Researcher: The target is an ACT domain-containing protein from Alphaproteobacteria: MPAPSLTPPPPESRPTDPGRTACFAVLAEPDPASLPRVLELFAKRGLVPSSVQSRLFEPDETLHVDVQVPTLTRDESDYIARCLRAIPLVRQVLTSERHRALAEPQALIA

The starting antibody Fv, numbered sequentially along each chain, is: VH: EVQLVQSGAEVKKPGSSVKVSCKASGGTFRYSAFSWVRQAPGQGLEWMGAIWGSSGYTNYAQKFQGRVTITADESTSTAYMELSSLRSEDTAVYYCARSPFPPDGFEYWGQGTLVTVSS VL: NFMLTQPHSVSESPGKTVTISCTRSSGSISGSFVQWYQQRPGSAPTTVIYEDNKRPSGVPDRFSGSIDSSSNSASLTISGLKTEDEADYYCQSFDFSTRSSVFGGGTKLTVL

A model of the two together, with the target as the first chain:
């Protein structure tokens, strides 16, 4: 088997939703591998998060990881959430979205 | 380069157990999922279960629940599959296979281990 | 808790095109990515298609994968068929509800 690519092929036809930012609230085990595994899932898909915040919440002994990714479609963000929930170190994933309000109407980057 | 090397062929009697090993070289053992997939002579591929690297989490196909145990030893980068209460229909080639995440396809496969169950 | 159903065998002449189907019994075929594996006699499987329609490095572009939501199926298409393509082919997908991998029953491709 040939060595797998570190990134998927360039997705010249990959659908995007320019006004949408996907937000993933990940609740994980406080294990040194948790944060790297979560981030690797995004990297594997060729995605650069616009924001990553990680906080150890000591009363519950849980790692809270918030990841925001611009322009994701709902279908892709739903799939990513299901993949995150399949990671054994991940207890829970909640998803939400933000929409940027444009101050003036103009051609949207498709 | 990742290679998965399995232990050699085994001949077993009904009612006994077999333990097959799968040594991974190259890549990171800790962050991978290791599945066991078997193939009876002339038959298709059948997923048996998986373990996630050093975390110890396992999941088994319902058909094998109670008879299969999958373990891993991070210090030797080796995954193991033990199948108990062997029957003649357990005669098969047993493969280990690796994926980066559980929903992913299997990037690398071991060479297979023939287990023959006969009286 | 779904099954993947493949034809038992297909055959075609060298140079022609063959398509192998993989039909999902419940839930949407689009709910999880589909992989295709080639297995030659005496050998371990190797990946020819992953994530529905992507090829690993080294797999010829005459191998292609597609999804048809209306028939709830995936397809592996091999064009320009060569005798070396004679093998068993398996589709596979992940069941998120049980966190397990599901294989199709396999298709024997004969190149006449």
């Amino acid at each position: 088997m040939p060595a797998p690519s570190l990134t998927p092929p360039p997705p010249e036809s990959r659908p995007t939703d320019p006004g949408r930012t996907a937000c993933f609230a990940v609740l994980a085990e406080p294990d040194p591998a948790s944060l790297p595994r979560v981030l690797e899932l995004f990297a594997k898909r060729g995605l650069v998060p616009s924001s990553v915040q990680s906080r150890l919440f000591e009363p519950d002994e849980t790692l809270h990881v918030d990841v925001q990714v611009p322009t994701l479609t709902r279908d892709e963000s739903d799939y990513i959430a299901r993949c995150l929930r399949a990671i054994p170190l991940v207890r829970q994933v909640l998803t939400s979205e933000r929409h940027r309000a444009l101050a003036e109407p103009q051609a949207l980057i498709a | 380069e990742v290679q998965l090397v399995q232990s050699g062929a085994e001949v077993k009697k009904p009612g006994s157990s077999v333990k097959v090993s799968c040594k991974a070289s190259g890549g990171t053992f800790r962050y991978s999922a290791f599945s066991w997939v078997r193939q009876a002579p002339g038959q298709g591929l059948e997923w048996m279960g998986a373990i996630w690297g050093s975390s110890g989490y396992t999941n088994y196909a319902q058909k094998f629940q109670g008879r299969v145990t999958i373990t891993a030893d991070e210090s030797t980068s080796t995954a193991y599959m033990e199948l108990s209460s062997l029957r003649s229909e357990d005669t098969a080639v047993y493969y280990c296979a690796r994926s980066p995440f559980p929903p992913d396809g299997f990037e690398y496969w071991g060479q297979g281990t023939l287990v023959t169950v006969s009286s | 808790n779904f099954m993947l159903t493949q034809p038992h065998s297909v055959s075609e002449s060298p140079g022609k095109t063959v398509t192998i189907s993989c039909t999902r019994s419940s839930g949407s075929i689009s709910g999880s990515f589909v992989q295709w594996y080639q297995q030659r006699p005496g050998s371990a499987p190797t990946t020819v298609i992953y994530e529905d329609n992507k090829r690993p490095s080294g797999v010829p572009d005459r191998f292609s994968g597609s999804i048809d939501s209306s028939s709830n199926s995936a397809s592996l298409t091999i064009s320009g068929l060569k005798t070396e393509d004679e093998a068993d082919y398996y589709c596979q997908s992940f069941d998120f509800s049980t966190r397990s991998s599901v294989f199709g029953g396999g298709t024997k491709l004969t190149v006449l």

Modeller: All structures and changes in binding here come from prediction, and none from measurement.

Researcher: With H: and L: marking heavy and light chains, and target residues unprefixed, how does H:P102→D + L:S30→I fare?

Modeller: It ranks far lower than the start, which remains the working design. H:P102 in CDR-H3 rests against A86, while L:S30 has no steady contact. The mutant cannot be placed reliably. A charge beside the nonpolar A86 may be costly, but the two substitutions cannot be separated.

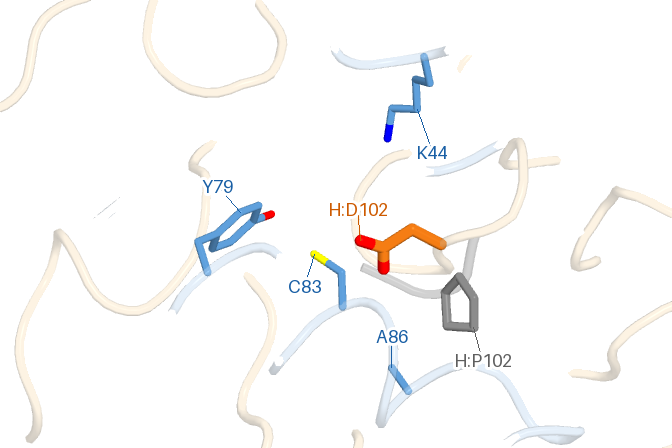
H:P102→D overlaid on the earlier pose near K44, Y79, C83 and A86, with the old side chain gray, the new one orange and target residues blue. In every panel, a dashed line is a polar contact in that particular model; the description keeps to bonds found in a majority of the models.

Researcher: What about H:W52→L in CDR-H2?

Modeller: That mutant ranks lower. The tryptophan lies against P88, and with leucine the binding arrangement is uncertain. The broad ring may supply surface that this version of the interface needs.

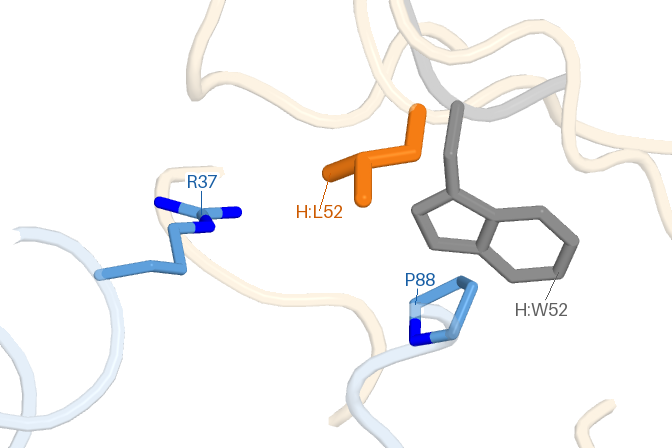
H:W52→L beside target R37 and P88.

Researcher: And H:Y31→W + H:P102→Y?

Modeller: The pair is inferior by the score. H:Y31 in CDR-H1 touches A33 and R37, with a backbone hydrogen bond to R37, and H:P102 meets A86. Both replacements are bulkier and might fit poorly, though there is no dependable structure to show it.

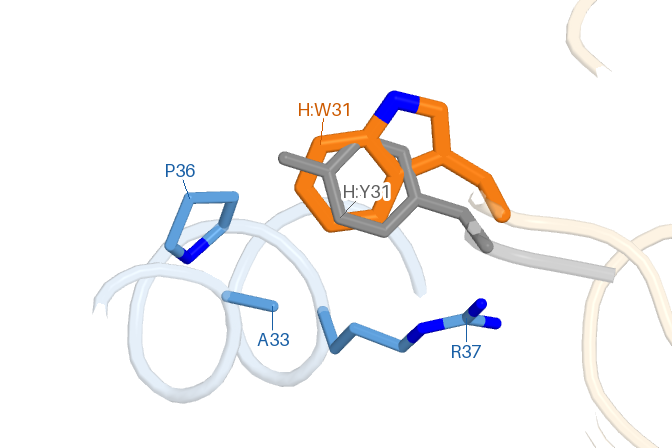
H:Y31→W with target A33, P36 and R37.

Researcher: How does H:Y31→F + L:K54→R compare?

Modeller: It ranks below the working design. Phenylalanine keeps the ring but drops the hydroxyl, and arginine keeps the charge of L:K54, which only grazes P8. The mutant's placement is unclear, and the old contacts do not explain the loss.

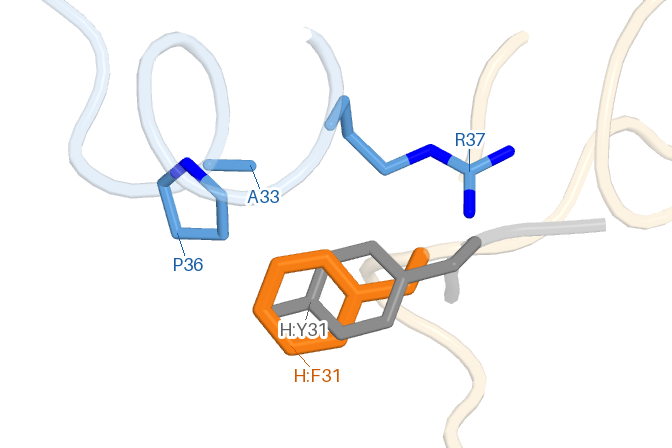
H:Y31→F near target A33, P36 and R37.

Researcher: What does H:Y31→N do alone?

Modeller: By the score, it is inferior. A backbone hydrogen bond needs no particular side chain, so the cost may lie in losing tyrosine's fit against A33 and R37. No trustworthy model of the complex emerges to confirm that.

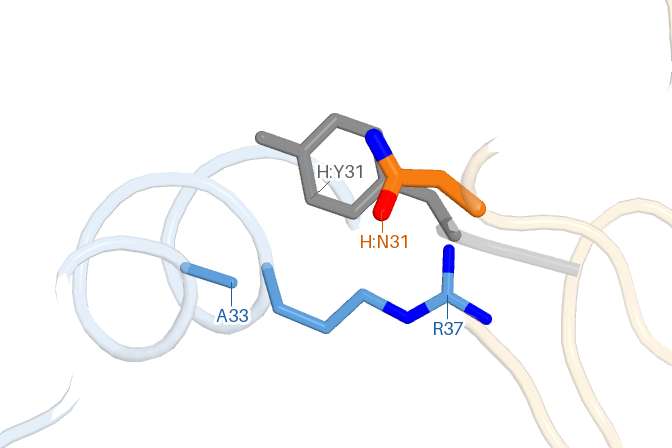
H:Y31→N next to target A33 and R37.

Researcher: And H:W52→Q?

Modeller: This also ranks lower, with no well-defined binding mode. Glutamine is polar and leucine is not, yet both fall short here, suggesting that the large ring against P88 matters in the starting design.

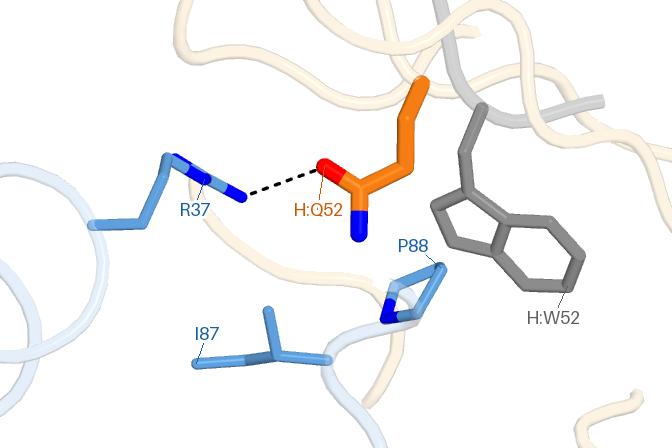
H:W52→Q among target R37, I87 and P88.

Researcher: What happens with L:S57→G in CDR-L2?

Modeller: The mutant is inferior by the score, so the start is still the working design. The serine only brushes A3, and the mutant's position on the target is unresolved. So faint a contact does not account for the result.

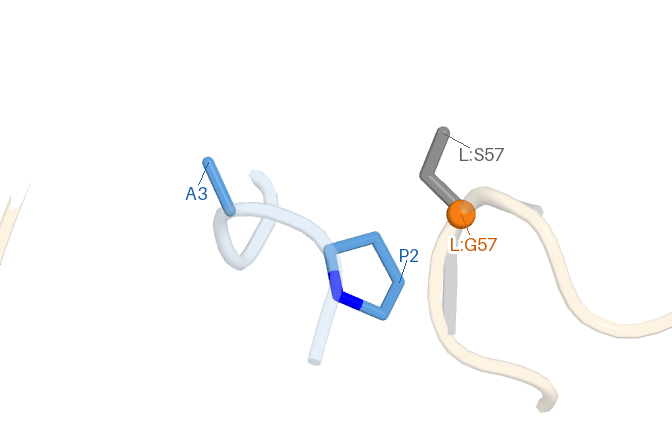
L:S57→G overlaid on the earlier pose near target P2 and A3.

Researcher: How about H:P103→F in CDR-H3?

Modeller: It ranks far higher and becomes the working design. Proline touches C83 and A86; phenylalanine keeps both and also reaches L41. Elsewhere, H:W52 gains contact with R37 and I87. The ring probably fills a hydrophobic patch on the target's helices that proline only partly covers, and as the sole substitution it earns the credit.

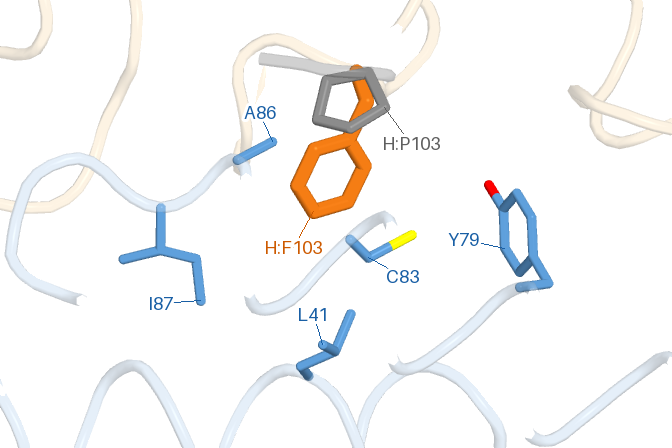
H:P103→F with target L41, Y79, C83, A86 and I87.

Researcher: From there, what of H:F103→L + H:D104→E?

Modeller: That ranks far lower. H:F103 covers L41, C83 and A86, and H:D104 forms a salt bridge with K44. Hydrophobicity and charge are both preserved, yet the mutant has no reliable placement. Shape or reach may matter at either position, or both.

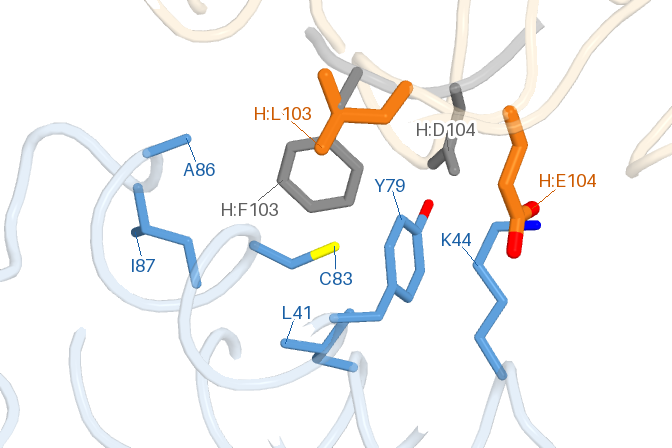
H:F103→L + H:D104→E overlaid on the earlier pose near target L41, K44, C83 and A86.

Researcher: And H:Y57→K + H:F103→Y?

Modeller: By the score, it is far inferior. H:K57 keeps tyrosine's contact with P88 and adds a hydrogen bond to that residue's backbone. However, H:Y103 holds only C83, losing L41 and A86. H:W52 also leaves R37, and the salt bridge from L:E51 to R45 disappears. A hydroxyl may suit the nonpolar patch poorly, although the lysine could share the blame.

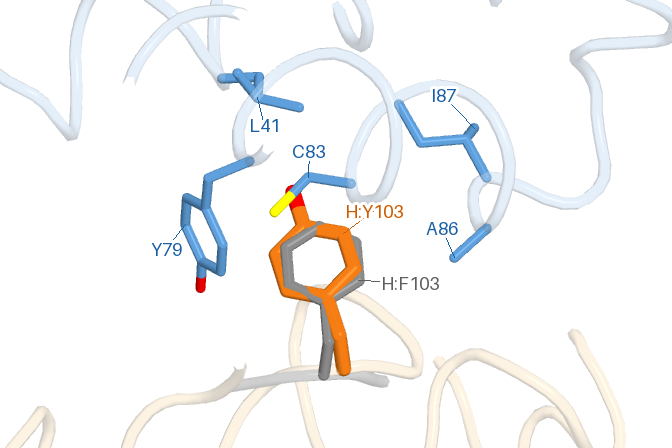
H:F103→Y beside target L41, C83 and A86.

Researcher: Where does H:W52→L + L:G31→R land?

Modeller: It ranks higher, and both substitutions enter the working design. H:L52 keeps R37 and P88, trading I87 for L89. In CDR-L1, L:R31 retains the backbone hydrogen bond to R82 and now lies against it, despite their like charges. H:Y57 gains E29 and L89, L:F94 gains A86, and H:Y31 loses A33. Since H:W52→L alone ranks lower in the starting design, either the arginine's added contact outweighs a cost, or H:F103 may make the tryptophan dispensable.

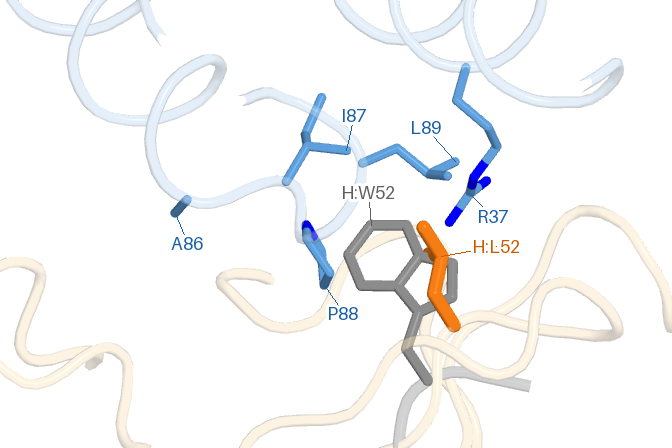
H:W52→L with target R37, I87, P88 and L89.

Researcher: What about H:D104→L + L:F94→Y?

Modeller: This mutant ranks far below the working design. Leucine cannot replace the salt bridge from H:D104 to K44, and tyrosine adds a polar group to a ring that meets A86. Either could hurt, and the modelled complex is too uncertain to say which.

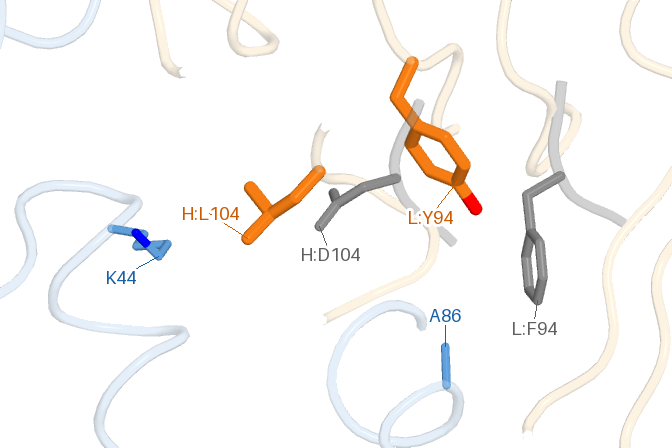
H:D104→L + L:F94→Y near target K44 and A86.

Researcher: And L:F96→M in CDR-L3?

Modeller: It is far inferior by the score. Phenylalanine spans Y79, R82, C83 and A86, whereas methionine keeps only R82 and C83. The antibody shifts, separating H:Y31 from P36, H:L52 from L89 and H:Y57 from E29. The flat, rigid ring seems to seat the binder in a way that a flexible chain cannot.

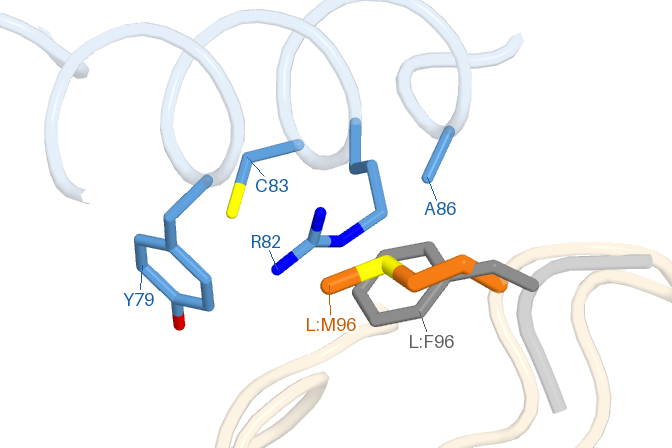
L:F96→M with target Y79, R82, C83 and A86.

Researcher: How does H:Y31→N + H:P100→E fare?

Modeller: It is superior by the score, and the working design takes both. Each position keeps its backbone hydrogen bond to R37. Where proline merely touches K44, H:E100 forms a salt bridge. H:N31 gives up tyrosine's packing against P36 and R37, while H:L52 loses L89 and H:Y57 loses E29 and L89. The new charge pair plausibly drives the gain, since H:Y31→N ranks lower in the starting design, but no mutant isolates the glutamate.

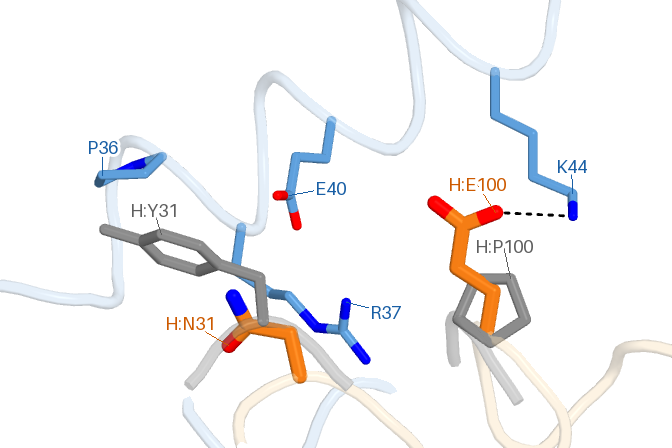
H:Y31→N + H:P100→E beside target P36, R37, E40 and K44.

Researcher: What of H:F103→I + L:R99→V?

Modeller: It ranks far lower, and neither substitution is kept. Isoleucine retains C83 but loses L41 and A86. Valine touches A86 but cannot make arginine's hydrogen bond to the R85 backbone. H:L52 gains L89, L:F94 gains A86, and L:K54 no longer sits near the like-charged R45, apparently without compensating. Poorer coverage of the hydrophobic patch and the missing hydrogen bond could both contribute.

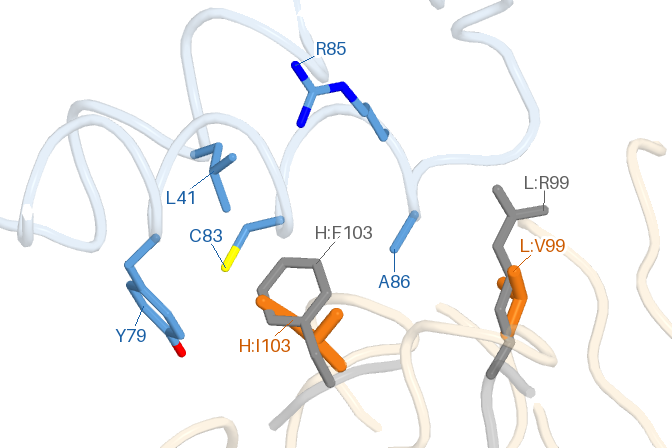
H:F103→I + L:R99→V near target L41, C83, R85 and A86.

Researcher: Which design ranks highest overall?

Modeller: The one carrying H:Y31→N + H:W52→L + H:P100→E + H:P103→F + L:G31→R. It ranks far higher than the start, and its interface is predicted with confidence.

Its sequence is: VH: EVQLVQSGAEVKKPGSSVKVSCKASGGTFRNSAFSWVRQAPGQGLEWMGAILGSSGYTNYAQKFQGRVTITADESTSTAYMELSSLRSEDTAVYYCARSEFPFDGFEYWGQGTLVTVSS VL: NFMLTQPHSVSESPGKTVTISCTRSSGSISRSFVQWYQQRPGSAPTTVIYEDNKRPSGVPDRFSGSIDSSSNSASLTISGLKTEDEADYYCQSFDFSTRSSVFGGGTKLTVL

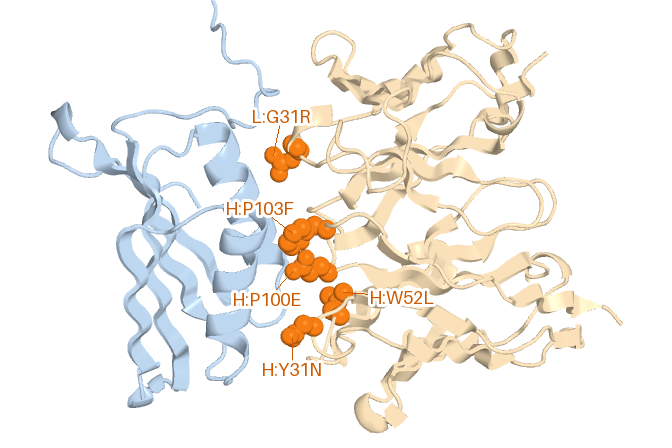
The whole final complex, with the target pale blue, the binder pale orange and side chains that differ from the start as orange spheres.

Researcher: So what does this target want from a binder?

Modeller: The predictions favor phenylalanines against its helices: H:F103 over L41, C83 and A86, and L:F96 across Y79, R82, C83 and A86. Single substitutions support both. H:F101 spans R37, E40, L41, K44 and I87, and L:F33 meets R45 and Y79, though neither is varied.

Around that core, they favor acidic partners for the target's positive charges, with H:E100 and H:D104 at K44 and L:E51 at R45. Backbone hydrogen bonds hold R37 and R82, and L:R99 bonds to the R85 backbone. H:L52 and H:Y57 provide nonpolar surface for P88. Smaller residues at H:31 and H:52 rank higher only with H:F103 present and alongside other substitutions, so they appear to depend on context.

The predictions argue against methionine at L:96 and proline at H:103. Less certainly, because those mutants carry paired substitutions, they also disfavor leucine, isoleucine or tyrosine at H:103, glutamate or leucine at H:104, and aspartate or tyrosine at H:102.